# Design review: a minibinder against a MerR-type DNA-binding domain

## The target and its site

The target is a HTH merR-type domain-containing protein from an unclassified member of Candidatus Omnitrophota, and the chain shown may be one domain of a longer protein. MerR-type domains are best known as the DNA-binding parts of transcription regulators. The binder is a minibinder of 71 residues. Everything below, structures and outcomes alike, is computed; nothing was measured at the bench.

Target sequence: MDDNLVSIEQLAKMLGVSTATINYYTNLGLFKVTDRRGNARLYQKDIAKKLHEQIRQLRKQGYSLRVIQERLDKGYSI

Starting binder sequence: SKLAGMSDAEIIALLKRVIAKLENGEPLSAEEKQKASAIVAAAGDIESEEILDLTAQVMDLAKKRGVPLNQ

Backbone model:
């Protein structure tokens, strides 16, 4: 059983944020949808946890989400 | 830094009020729409984790309820 794939609701609970924040990060290309089942988006929880912590650390250093997006999302958004 | 000419506390209070109205189906005032739209437009520059999460919630609810906030 692969418990690394989680729904947006499960991921939100694990990260302590709303599903809205995950949607926003996904739309910016900061989080990557790993799989889809119809309209349901699935994420790898270990990858998303690492990315979320990296984003938090960079933001604490004063980097904007715009800069972080460019550094972490090479080749996904134009 | 301040968004829409507001302190962090003022932004949090505004966003929570906007969220509550959107959840209840109440219309936003013109001032609320203008300020919320400005905050949404600046979302990529938000430093506070709490303000960012509240802003993301406003984006989702506004879209779900069909309330235009410029994004």
């Amino acid at each position: 059983m692969d418990d690394n794939l989680v729904s947006i609701e499960q991921l939100a609970k694990m990260l302590g944020v709303s599903t809205a924040t995950i949607n926003y990060y996904t739309n910016l290309g900061l989080f990557k949808v790993t799989d889809r089942r119809g309209n349901a988006r699935l994420y790898q929880k270990d990858i998303a946890k690492k990315l979320h912590e990296q984003i938090r650390q960079l933001r604490k250093q004063g980097y904007s989400l715009r800069v972080i997006q460019e550094r972490l999302d090479k080749g996904y958004s134009i | 830094s301040k968004l829409a000419g507001m302190s962090d506390a003022e932004i949090i209070a505004l966003l929570k009020r906007v969220i509550a109205k959107l959840e209840n189906g109440e219309p936003l005032s013109a001032e609320e729409k203008q300020k919320a739209s400005a905050i949404v437009a600046a979302a990529g520059d938000i430093e506070s984790e709490e303000i960012l999460d509240l802003t993301a919630q406003v984006m989702d609810l506004a879209k779900k309820r069909g309330v235009p906030l410029n994004q």

The site on the target has three neighbourhoods. One is basic: Arg56, Arg59 and Lys60, with Arg66 nearby. One is largely hydrophobic and aromatic: Tyr24, Tyr25 and Leu65. The third is small and mostly polar: Val17, Ser18, Ala20, Thr21 and Asn23.

The starting binder meets this surface with the end of its helix 2, a short loop, and helix 3. Ala43 and Met59 rest against target Tyr24, and Leu52 covers both Tyr24 and Leu65. Glu49 forms salt bridges with target Arg56 and Arg59, while Asp45 pairs with Arg66. Further along helix 3, Asp53 hydrogen-bonds to Ser18 and Thr21, Ala56 and Gln57 sit on Ala20, and Asp60 reaches Asn23. The backbone of Gly44, Ile46 and Glu47 adds hydrogen bonds to the target.

## Helix 2 and the middle of helix 3: positions 43, 53 and 57

The first mutant combines Ala43Ile with Asp53Leu. Ala43, on helix 2, lies against target Tyr24; Asp53, on helix 3, hydrogen-bonds to the side chains of Ser18 and Thr21 and to the backbone of Ser18. The mutant is a far poorer predicted binder, and the starting design remains the running best. The model no longer places the binder reliably, so no new contacts can be read. Leucine cannot make the hydrogen bonds of the aspartate, which probably contributes, though the two replacements are not separated.

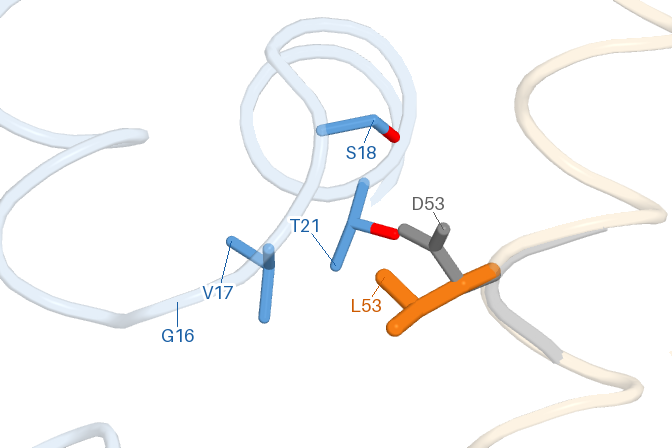
Asp53Leu, laid onto the earlier design's pose, with the old side chain in gray, the new one in orange, and target residues including Ser18 and Thr21 in blue. Only one of the repeated predictions is pictured each time, with dashes for its possible hydrogen bonds; the text follows the consensus of the predictions, so the two can differ.

The next mutant carries Ala43Phe and Gln57Asn. Ala43 is again the residue against Tyr24, and Gln57, on helix 3, packs against target Ala20. Predicted affinity falls sharply, and the running best is unchanged. No dependable pose emerges here either. Phenylalanine is much larger than alanine and may not fit in this spot, but the shorter Asn57 could also be at fault.

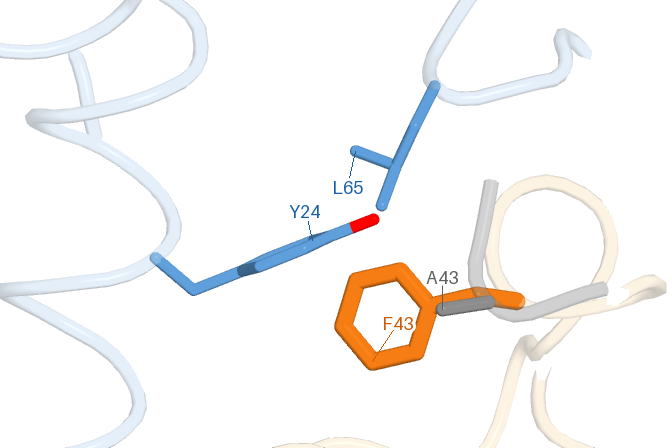
Ala43Phe near target residues Tyr24 and Leu65.

## The loop and the start of helix 3: positions 47 and 49

Glu47Ala and Glu49Pro come together in this mutant. Glu47, in the loop, touches target Arg59 through a backbone hydrogen bond, whereas Glu49, in helix 3, uses its side chain for salt bridges with Arg56 and Arg59. The modelled interaction gets weaker, and both replacements are dropped. Ala47 keeps the backbone hydrogen bond, but Pro49 has only marginal contact with Arg59. The likely reason is the lost negative charge at 49, since proline offers nothing to pair with two arginines.

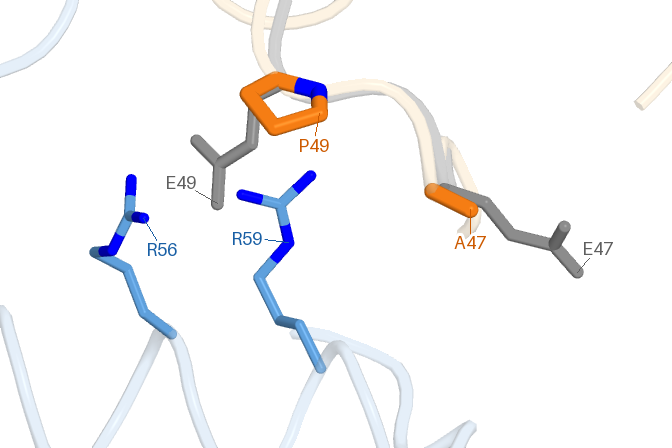
Glu49Pro and Glu47Ala beside target residues Arg56 and Arg59.

## Around Tyr24 and Ser18: positions 43, 45, 52 and 53

This mutant makes two conservative-looking replacements in helix 3, Leu52Ile and Asp53Glu. Leu52 packs against target Tyr24 and Leu65; Asp53 holds Ser18 and Thr21 by hydrogen bonds. The pair is expected to reduce affinity by a large margin, so the running best stays as it was. The binder's placement becomes uncertain and the contacts are unreadable. Glutamate keeps the charge of aspartate but is longer, which may not suit the small residues at this spot; the share due to Ile52 is unknown.

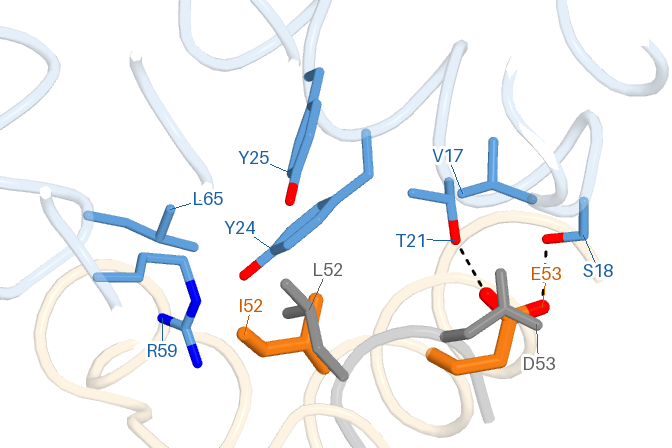
Leu52Ile and Asp53Glu near target residues Ser18, Thr21, Tyr24 and Leu65.

Ala43Gly and Asp53Tyr form the next mutant. The first removes the small methyl group that sits on Tyr24, and the second puts a large aromatic ring where Asp53 bonds to Ser18 and Thr21. A large predicted loss follows, and neither replacement is kept. Once more the model gives no trustworthy arrangement. Tyrosine is bulky and uncharged where a compact acid had been, a plausible cause, although Gly43 may add to the damage.

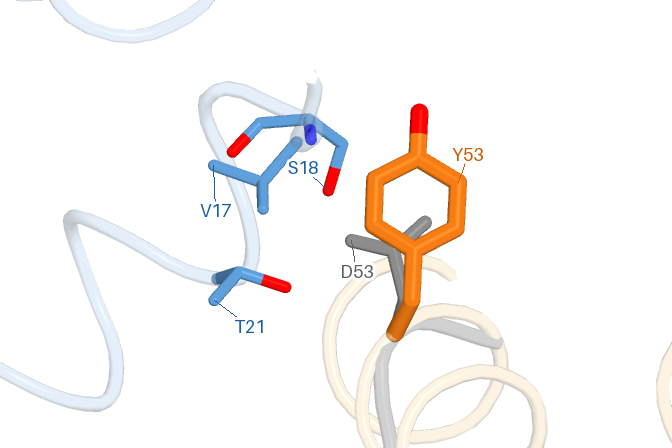
Asp53Tyr, laid onto the earlier design's pose, near target residues Val17, Ser18 and Thr21.

Next, Asp45Asn is paired with Asp53Glu. Asp45, near the end of helix 2, forms a salt bridge with target Arg66, and Asp53 has the same hydrogen bonds as before. The modelled interaction is much weaker, leaving the starting design as the running best. Its contacts cannot be described with any confidence. Asparagine is neutral and cannot keep the salt bridge, while Glu53 again brings extra length; the result fits either problem, or both.

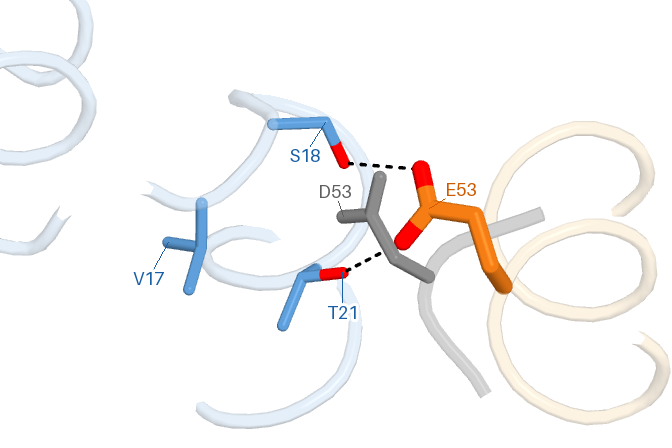
Asp53Glu near target residues Val17, Ser18 and Thr21.

## The basic patch and the outer part of helix 2: positions 47, 49, 32 and 33

The mutant here has Glu47Leu and Glu49Asp. Before the change, Glu47 meets target Arg59 only through its backbone, and Glu49 forms salt bridges with Arg56 and Arg59. This is a far better predicted binder, and both replacements are carried forward in a new running best. The listed contacts are the same as before: Leu47 retains the backbone hydrogen bond, and Asp49 retains both salt bridges. They therefore do not explain the size of the gain. They do show that the shorter acid can still serve the two arginines, and that residue 47 does not need a charged side chain for its hydrogen bond.

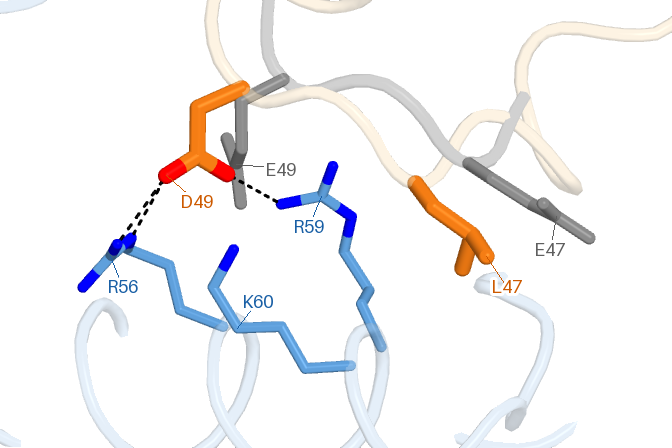
Glu49Asp and Glu47Leu near target residues Arg56, Arg59 and Lys60.

Glu32Asp and Lys33Leu lie elsewhere on helix 2, where neither original residue has a lasting contact with the target. Predicted affinity rises, and both changes join the running best. Asp32 and Leu33 do not touch the target either. The differences appear at a distance: the backbone of Leu47 now also hydrogen-bonds to target Lys60, and Asp49 adds a salt bridge with the same lysine. Those contacts fit the gain, but nothing in the model shows how the helix 2 replacements would produce them.

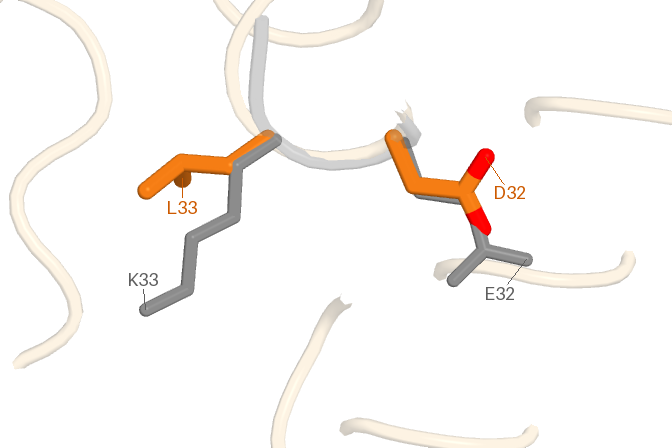
Glu32Asp and Lys33Leu on helix 2, with no target residue close enough to be drawn.

## From the basic patch to Tyr24: positions 43, 46, 47, 49, 52 and 59

Asp49Gly and Leu52His are tried together on helix 3. In the running best, Asp49 pairs with target Arg56, Arg59 and Lys60, and Leu52 lies on Tyr24, Tyr25 and Arg59. The mutant is expected to bind far less tightly, so the running best holds. The predicted complex loses its definition. Glycine has no side chain to answer the basic patch, and polar histidine is a weaker substitute for leucine's greasy surface; either could matter.

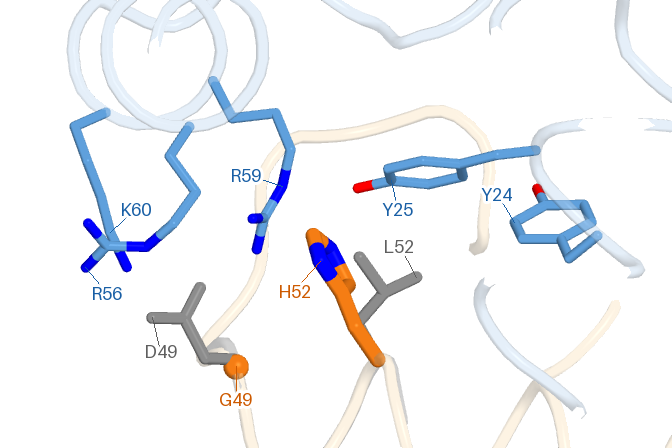
Leu52His and Asp49Gly, laid onto the earlier design's pose, near target residues Tyr24, Arg56, Arg59 and Lys60.

Another mutant joins Ile46Gln in the loop to Met59Phe in helix 3. The backbone of Ile46 hydrogen-bonds to target Arg59, and Met59 packs on Tyr24. The predicted loss is large, and the running best does not change. Phe59 covers Tyr24 and also Asn27, and Ala56 now reaches Tyr24. Against that, Gln46 has only a faint contact with Arg59, Leu47 and Asp49 let go of Lys60, and Asp53 loses its bond to the backbone of Ser18. The added aromatic contact probably does not make up for the polar ones that disappear.

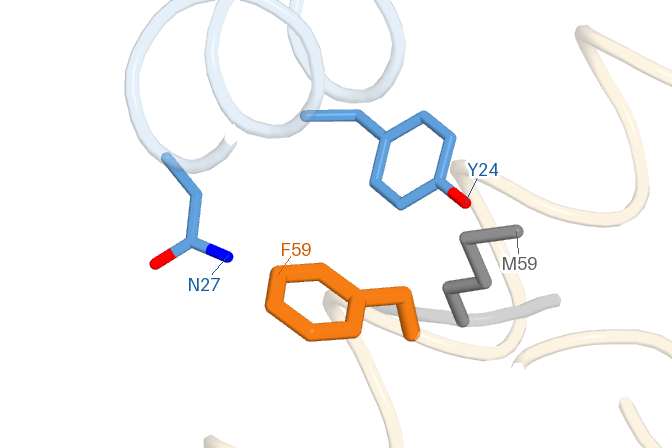
Met59Phe near target residues Tyr24 and Asn27.

Ala43Leu and Leu47Ile make up the following mutant. Ala43 sits on target Tyr24; Leu47 uses its backbone to hydrogen-bond with Arg59 and Lys60. Predicted affinity is essentially level, and the running best is retained without these replacements. Leu43 still packs on Tyr24. Ile47 keeps the bond to Arg59 but meets Lys60 by packing instead. Leu52, meanwhile, loses its contacts with Tyr24 and Tyr25. The larger residue at 43 may simply take over hydrophobic contact that Leu52 had supplied.

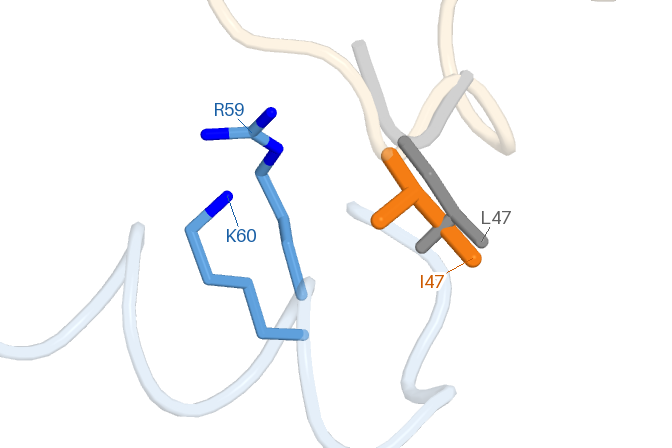
Leu47Ile near target residues Arg59 and Lys60.

Leu47Ile returns, this time with Leu52Met. Leu47 has its backbone bonds to Arg59 and Lys60, and Leu52 covers target Tyr24, Tyr25 and Arg59. The modelled interaction is about as strong as before, so the running best stays put. Ile47 behaves as in the previous mutant. Met52 still packs on Tyr24 and Arg59 but not on Tyr25. The backbone of Ser48 gains a hydrogen bond to Arg59 and Ala56 touches Thr21, while Asp60 loses Asn23. Methionine is hydrophobic and close to leucine in size, which may be why it is tolerated.

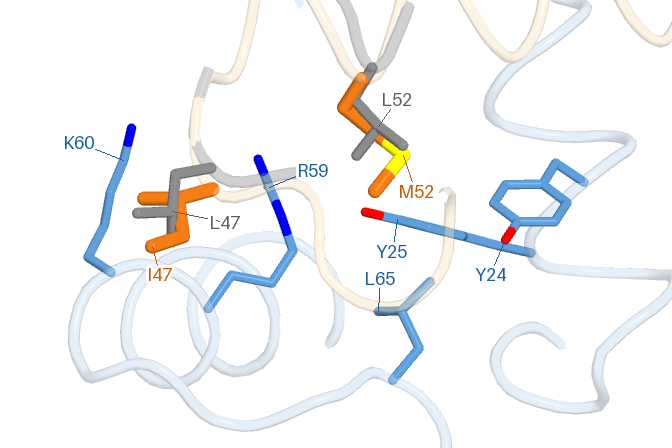
Leu52Met and Leu47Ile near target residues Tyr24, Tyr25, Arg59 and Lys60.

## Along helix 3, with Asp45: positions 45, 49, 56 and 57

Here Asp49Arg is combined with Ala56Gly. Asp49 carries the salt bridges to target Arg56, Arg59 and Lys60, and Ala56 rests on Ala20. The outcome is a far poorer predicted binder, and both replacements are set aside. The model cannot settle the complex. Placing a positive charge against a positive patch should cause repulsion, the simplest explanation, though Gly56 was changed at the same time.

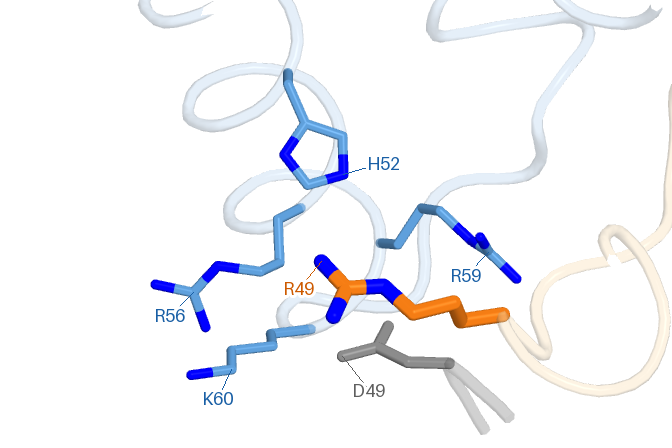
Asp49Arg near target residues His52, Arg56, Arg59 and Lys60.

The next pair is Asp45Glu and Gln57Asn. In the running best Asp45 has only slight contact with target Ser64, and Gln57 packs on Ser18 and Ala20. Predicted affinity drops a long way, and the running best survives. Glu45 does gain a hydrogen bond to Ser64 and a salt bridge with Arg66. Asn57, however, touches only Ala20, and contacts with the basic patch are lost: Leu47 and Asp49 with Lys60, Leu52 with Arg59. The new bonds at 45 seem not to repay those losses.

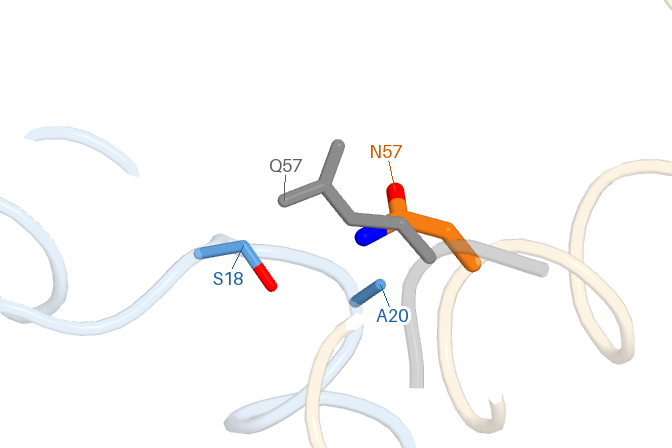
Gln57Asn near target residues Ser18 and Ala20.

Asp49Val and Gln57Asn are then tested together. Asp49 again anchors Arg56, Arg59 and Lys60 on the target, and Gln57 again covers Ser18 and Ala20. The combination is expected to reduce affinity greatly, so nothing is carried forward. No reliable contacts can be described. Valine has no charge to offer the basic patch, a likely part of the problem, with Asn57 a possible second.

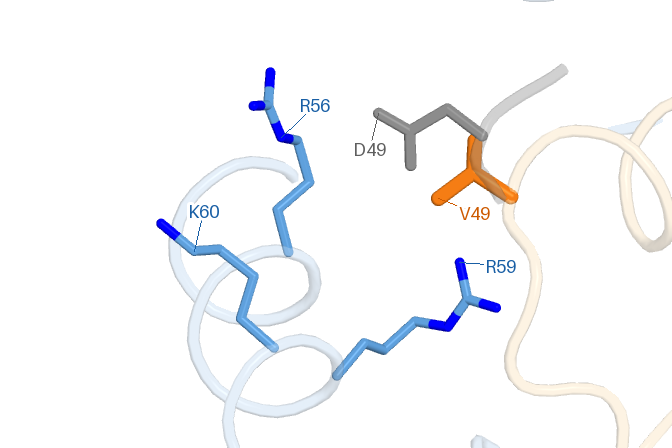
Asp49Val near target residues Arg56, Arg59 and Lys60.

## The loop, Ala56 and Ser64: positions 45, 47, 48, 53, 56 and 59

Leu47Glu restores the starting residue at 47, and Ala56Val accompanies it. The backbone of Leu47 bonds to target Arg59 and Lys60; Ala56 packs on Ala20. The mutant is a poorer predicted binder, and the running best remains. Glu47 keeps both backbone bonds, and Ser48 gains one to Arg59. Val56 touches Tyr24 as well as Ala20, but Ala43 and Leu52 both lose Tyr24, and Asp53 no longer packs on Ser18. The bulkier valine may be crowding its neighbours away from the tyrosine.

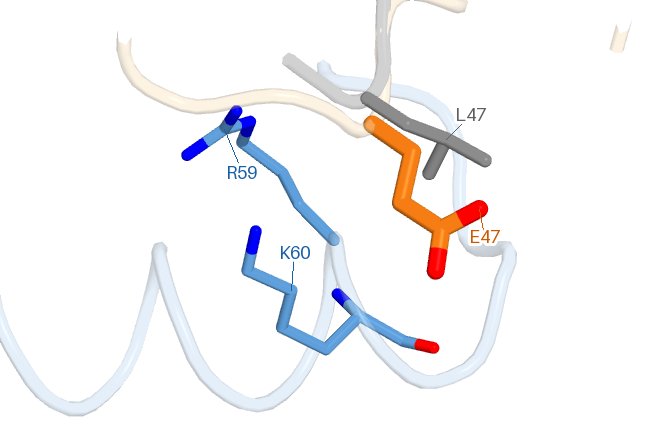
Leu47Glu near target residues Arg59 and Lys60.

Asp53Tyr appears again, now with Met59Gln. Asp53 hydrogen-bonds to target Ser18 and Thr21 and packs on Ser18, and Met59 covers Tyr24. A severe predicted loss results, and the running best is kept. The pose is too uncertain to interpret. Tyrosine again replaces a small acid with a large neutral ring, and glutamine is a more polar partner for Tyr24 than methionine; their effects cannot be divided.

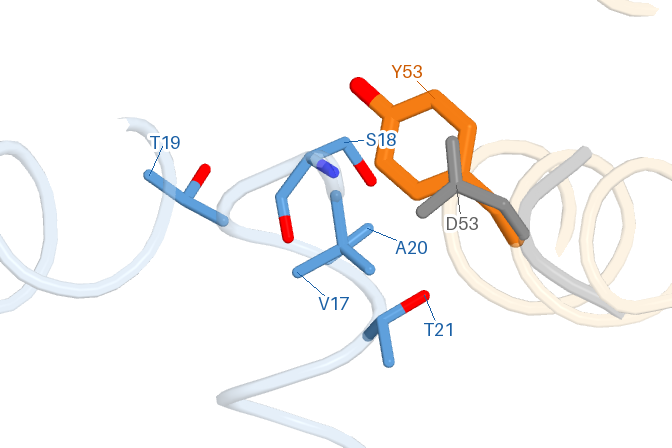
Asp53Tyr, laid onto the earlier design's pose, near target residues Val17, Ser18, Ala20 and Thr21.

Ser48Asp and Ala56Val are the replacements in the next mutant. Ser48, in the loop, has slight contact with target Arg59 and Lys60, and Ala56 sits on Ala20. The modelled interaction becomes much weaker, so both are discarded. Asp48 has just a light touch on Arg59, with no salt bridge seen. Val56 again reaches both Ala20 and Tyr24, while Ala43 loses Tyr24 and Leu52 loses Tyr24 and Tyr25. Crowding by valine is again a reasonable inference, with the effect of Asp48 unresolved.

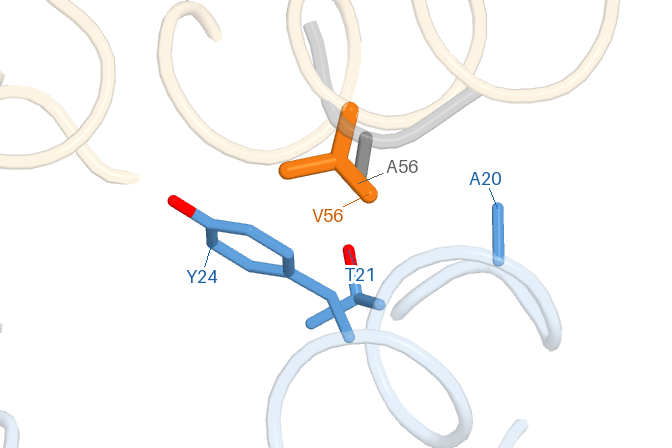
Ala56Val near target residues Ala20, Thr21 and Tyr24.

Asp45Tyr is paired with Leu47Ile. Asp45 has only slight contact with target Ser64, and Leu47 has backbone hydrogen bonds to Arg59 and Lys60. The pair is expected to enhance affinity, and both replacements enter the running best. Tyr45 now packs on Ser64. Ile47 keeps Arg59 and packs on Lys60, and the backbone of Ser48 gains a hydrogen bond to Arg59. The larger surface of tyrosine is a likely contributor, since Leu47Ile made little difference in its two earlier pairings, but Tyr45 was never tested alone.

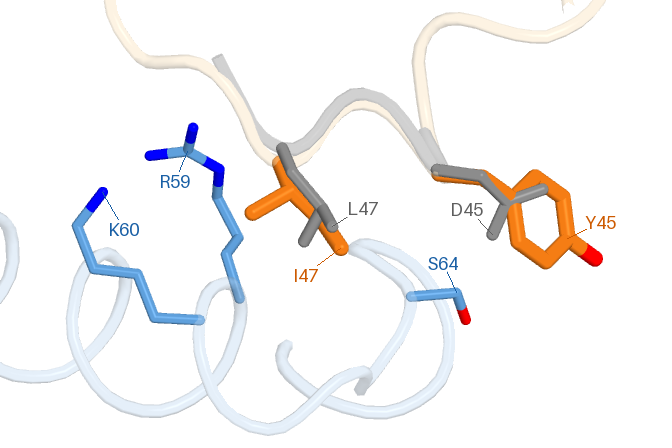
Leu47Ile and Asp45Tyr near target residues Arg59, Lys60 and Ser64.

## The finished complex

This last running best is the best design overall, and a far better predicted binder than the starting one. It carries Glu32Asp, Lys33Leu, Asp45Tyr, Glu47Ile and Glu49Asp, and its modelled interface is confident.

Final binder sequence: SKLAGMSDAEIIALLKRVIAKLENGEPLSAEDLQKASAIVAAAGYIISDEILDLTAQVMDLAKKRGVPLNQ

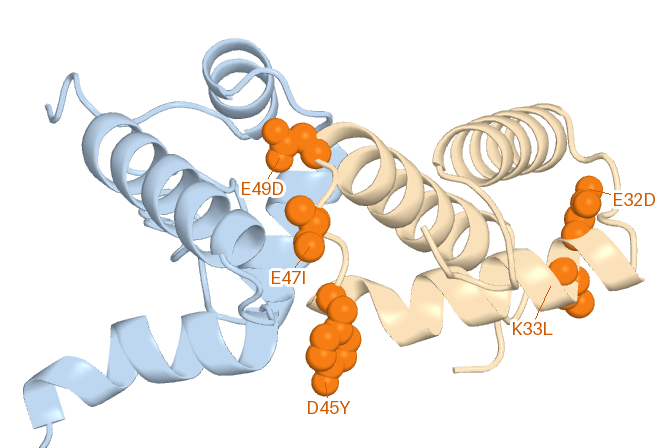
The whole final complex, with the target in pale blue, the binder in pale orange, and the side chains that differ from the start as orange spheres.

## What this target wants from a binder

The predictions favor a compact acid facing the basic patch. Asp49 serves target Arg56, Arg59 and Lys60, and glutamate there also forms salt bridges with the arginines. Proline, glycine, valine and arginine at 49 all appear in weaker predicted binders, so avoid losing or reversing this charge.

They also favor aspartate at 53, beside Ser18 and Thr21. Leucine, glutamate and tyrosine there all coincide with large predicted losses. Each had a partner change, so the case is strong but not isolated.

Around Tyr24, hydrophobic side chains of the right size look best. Leucine or methionine suits 52, while isoleucine and histidine came with large losses. Methionine is the safe choice at 59. Alanine works at 43, where leucine is tolerated but glycine, isoleucine and phenylalanine appear only in failing pairs. Keep alanine at 56, because both glycine and valine accompanied losses, and keep glutamine at 57, because asparagine did so every time.

In the loop, the backbone does much of the work. Leucine or isoleucine is favored at 47, and Ile46 and Ser48 are best left alone. At 45, tyrosine against Ser64 is the most promising choice, though its benefit is not separated from that of Ile47. Asparagine and glutamate there came with large losses, even though glutamate gained polar contacts of its own.

Two cautions apply throughout. A new contact is no guarantee of stronger predicted binding if it costs established ones nearby. And residues away from the target, such as 32 and 33, can still shift the prediction for reasons the contacts do not reveal.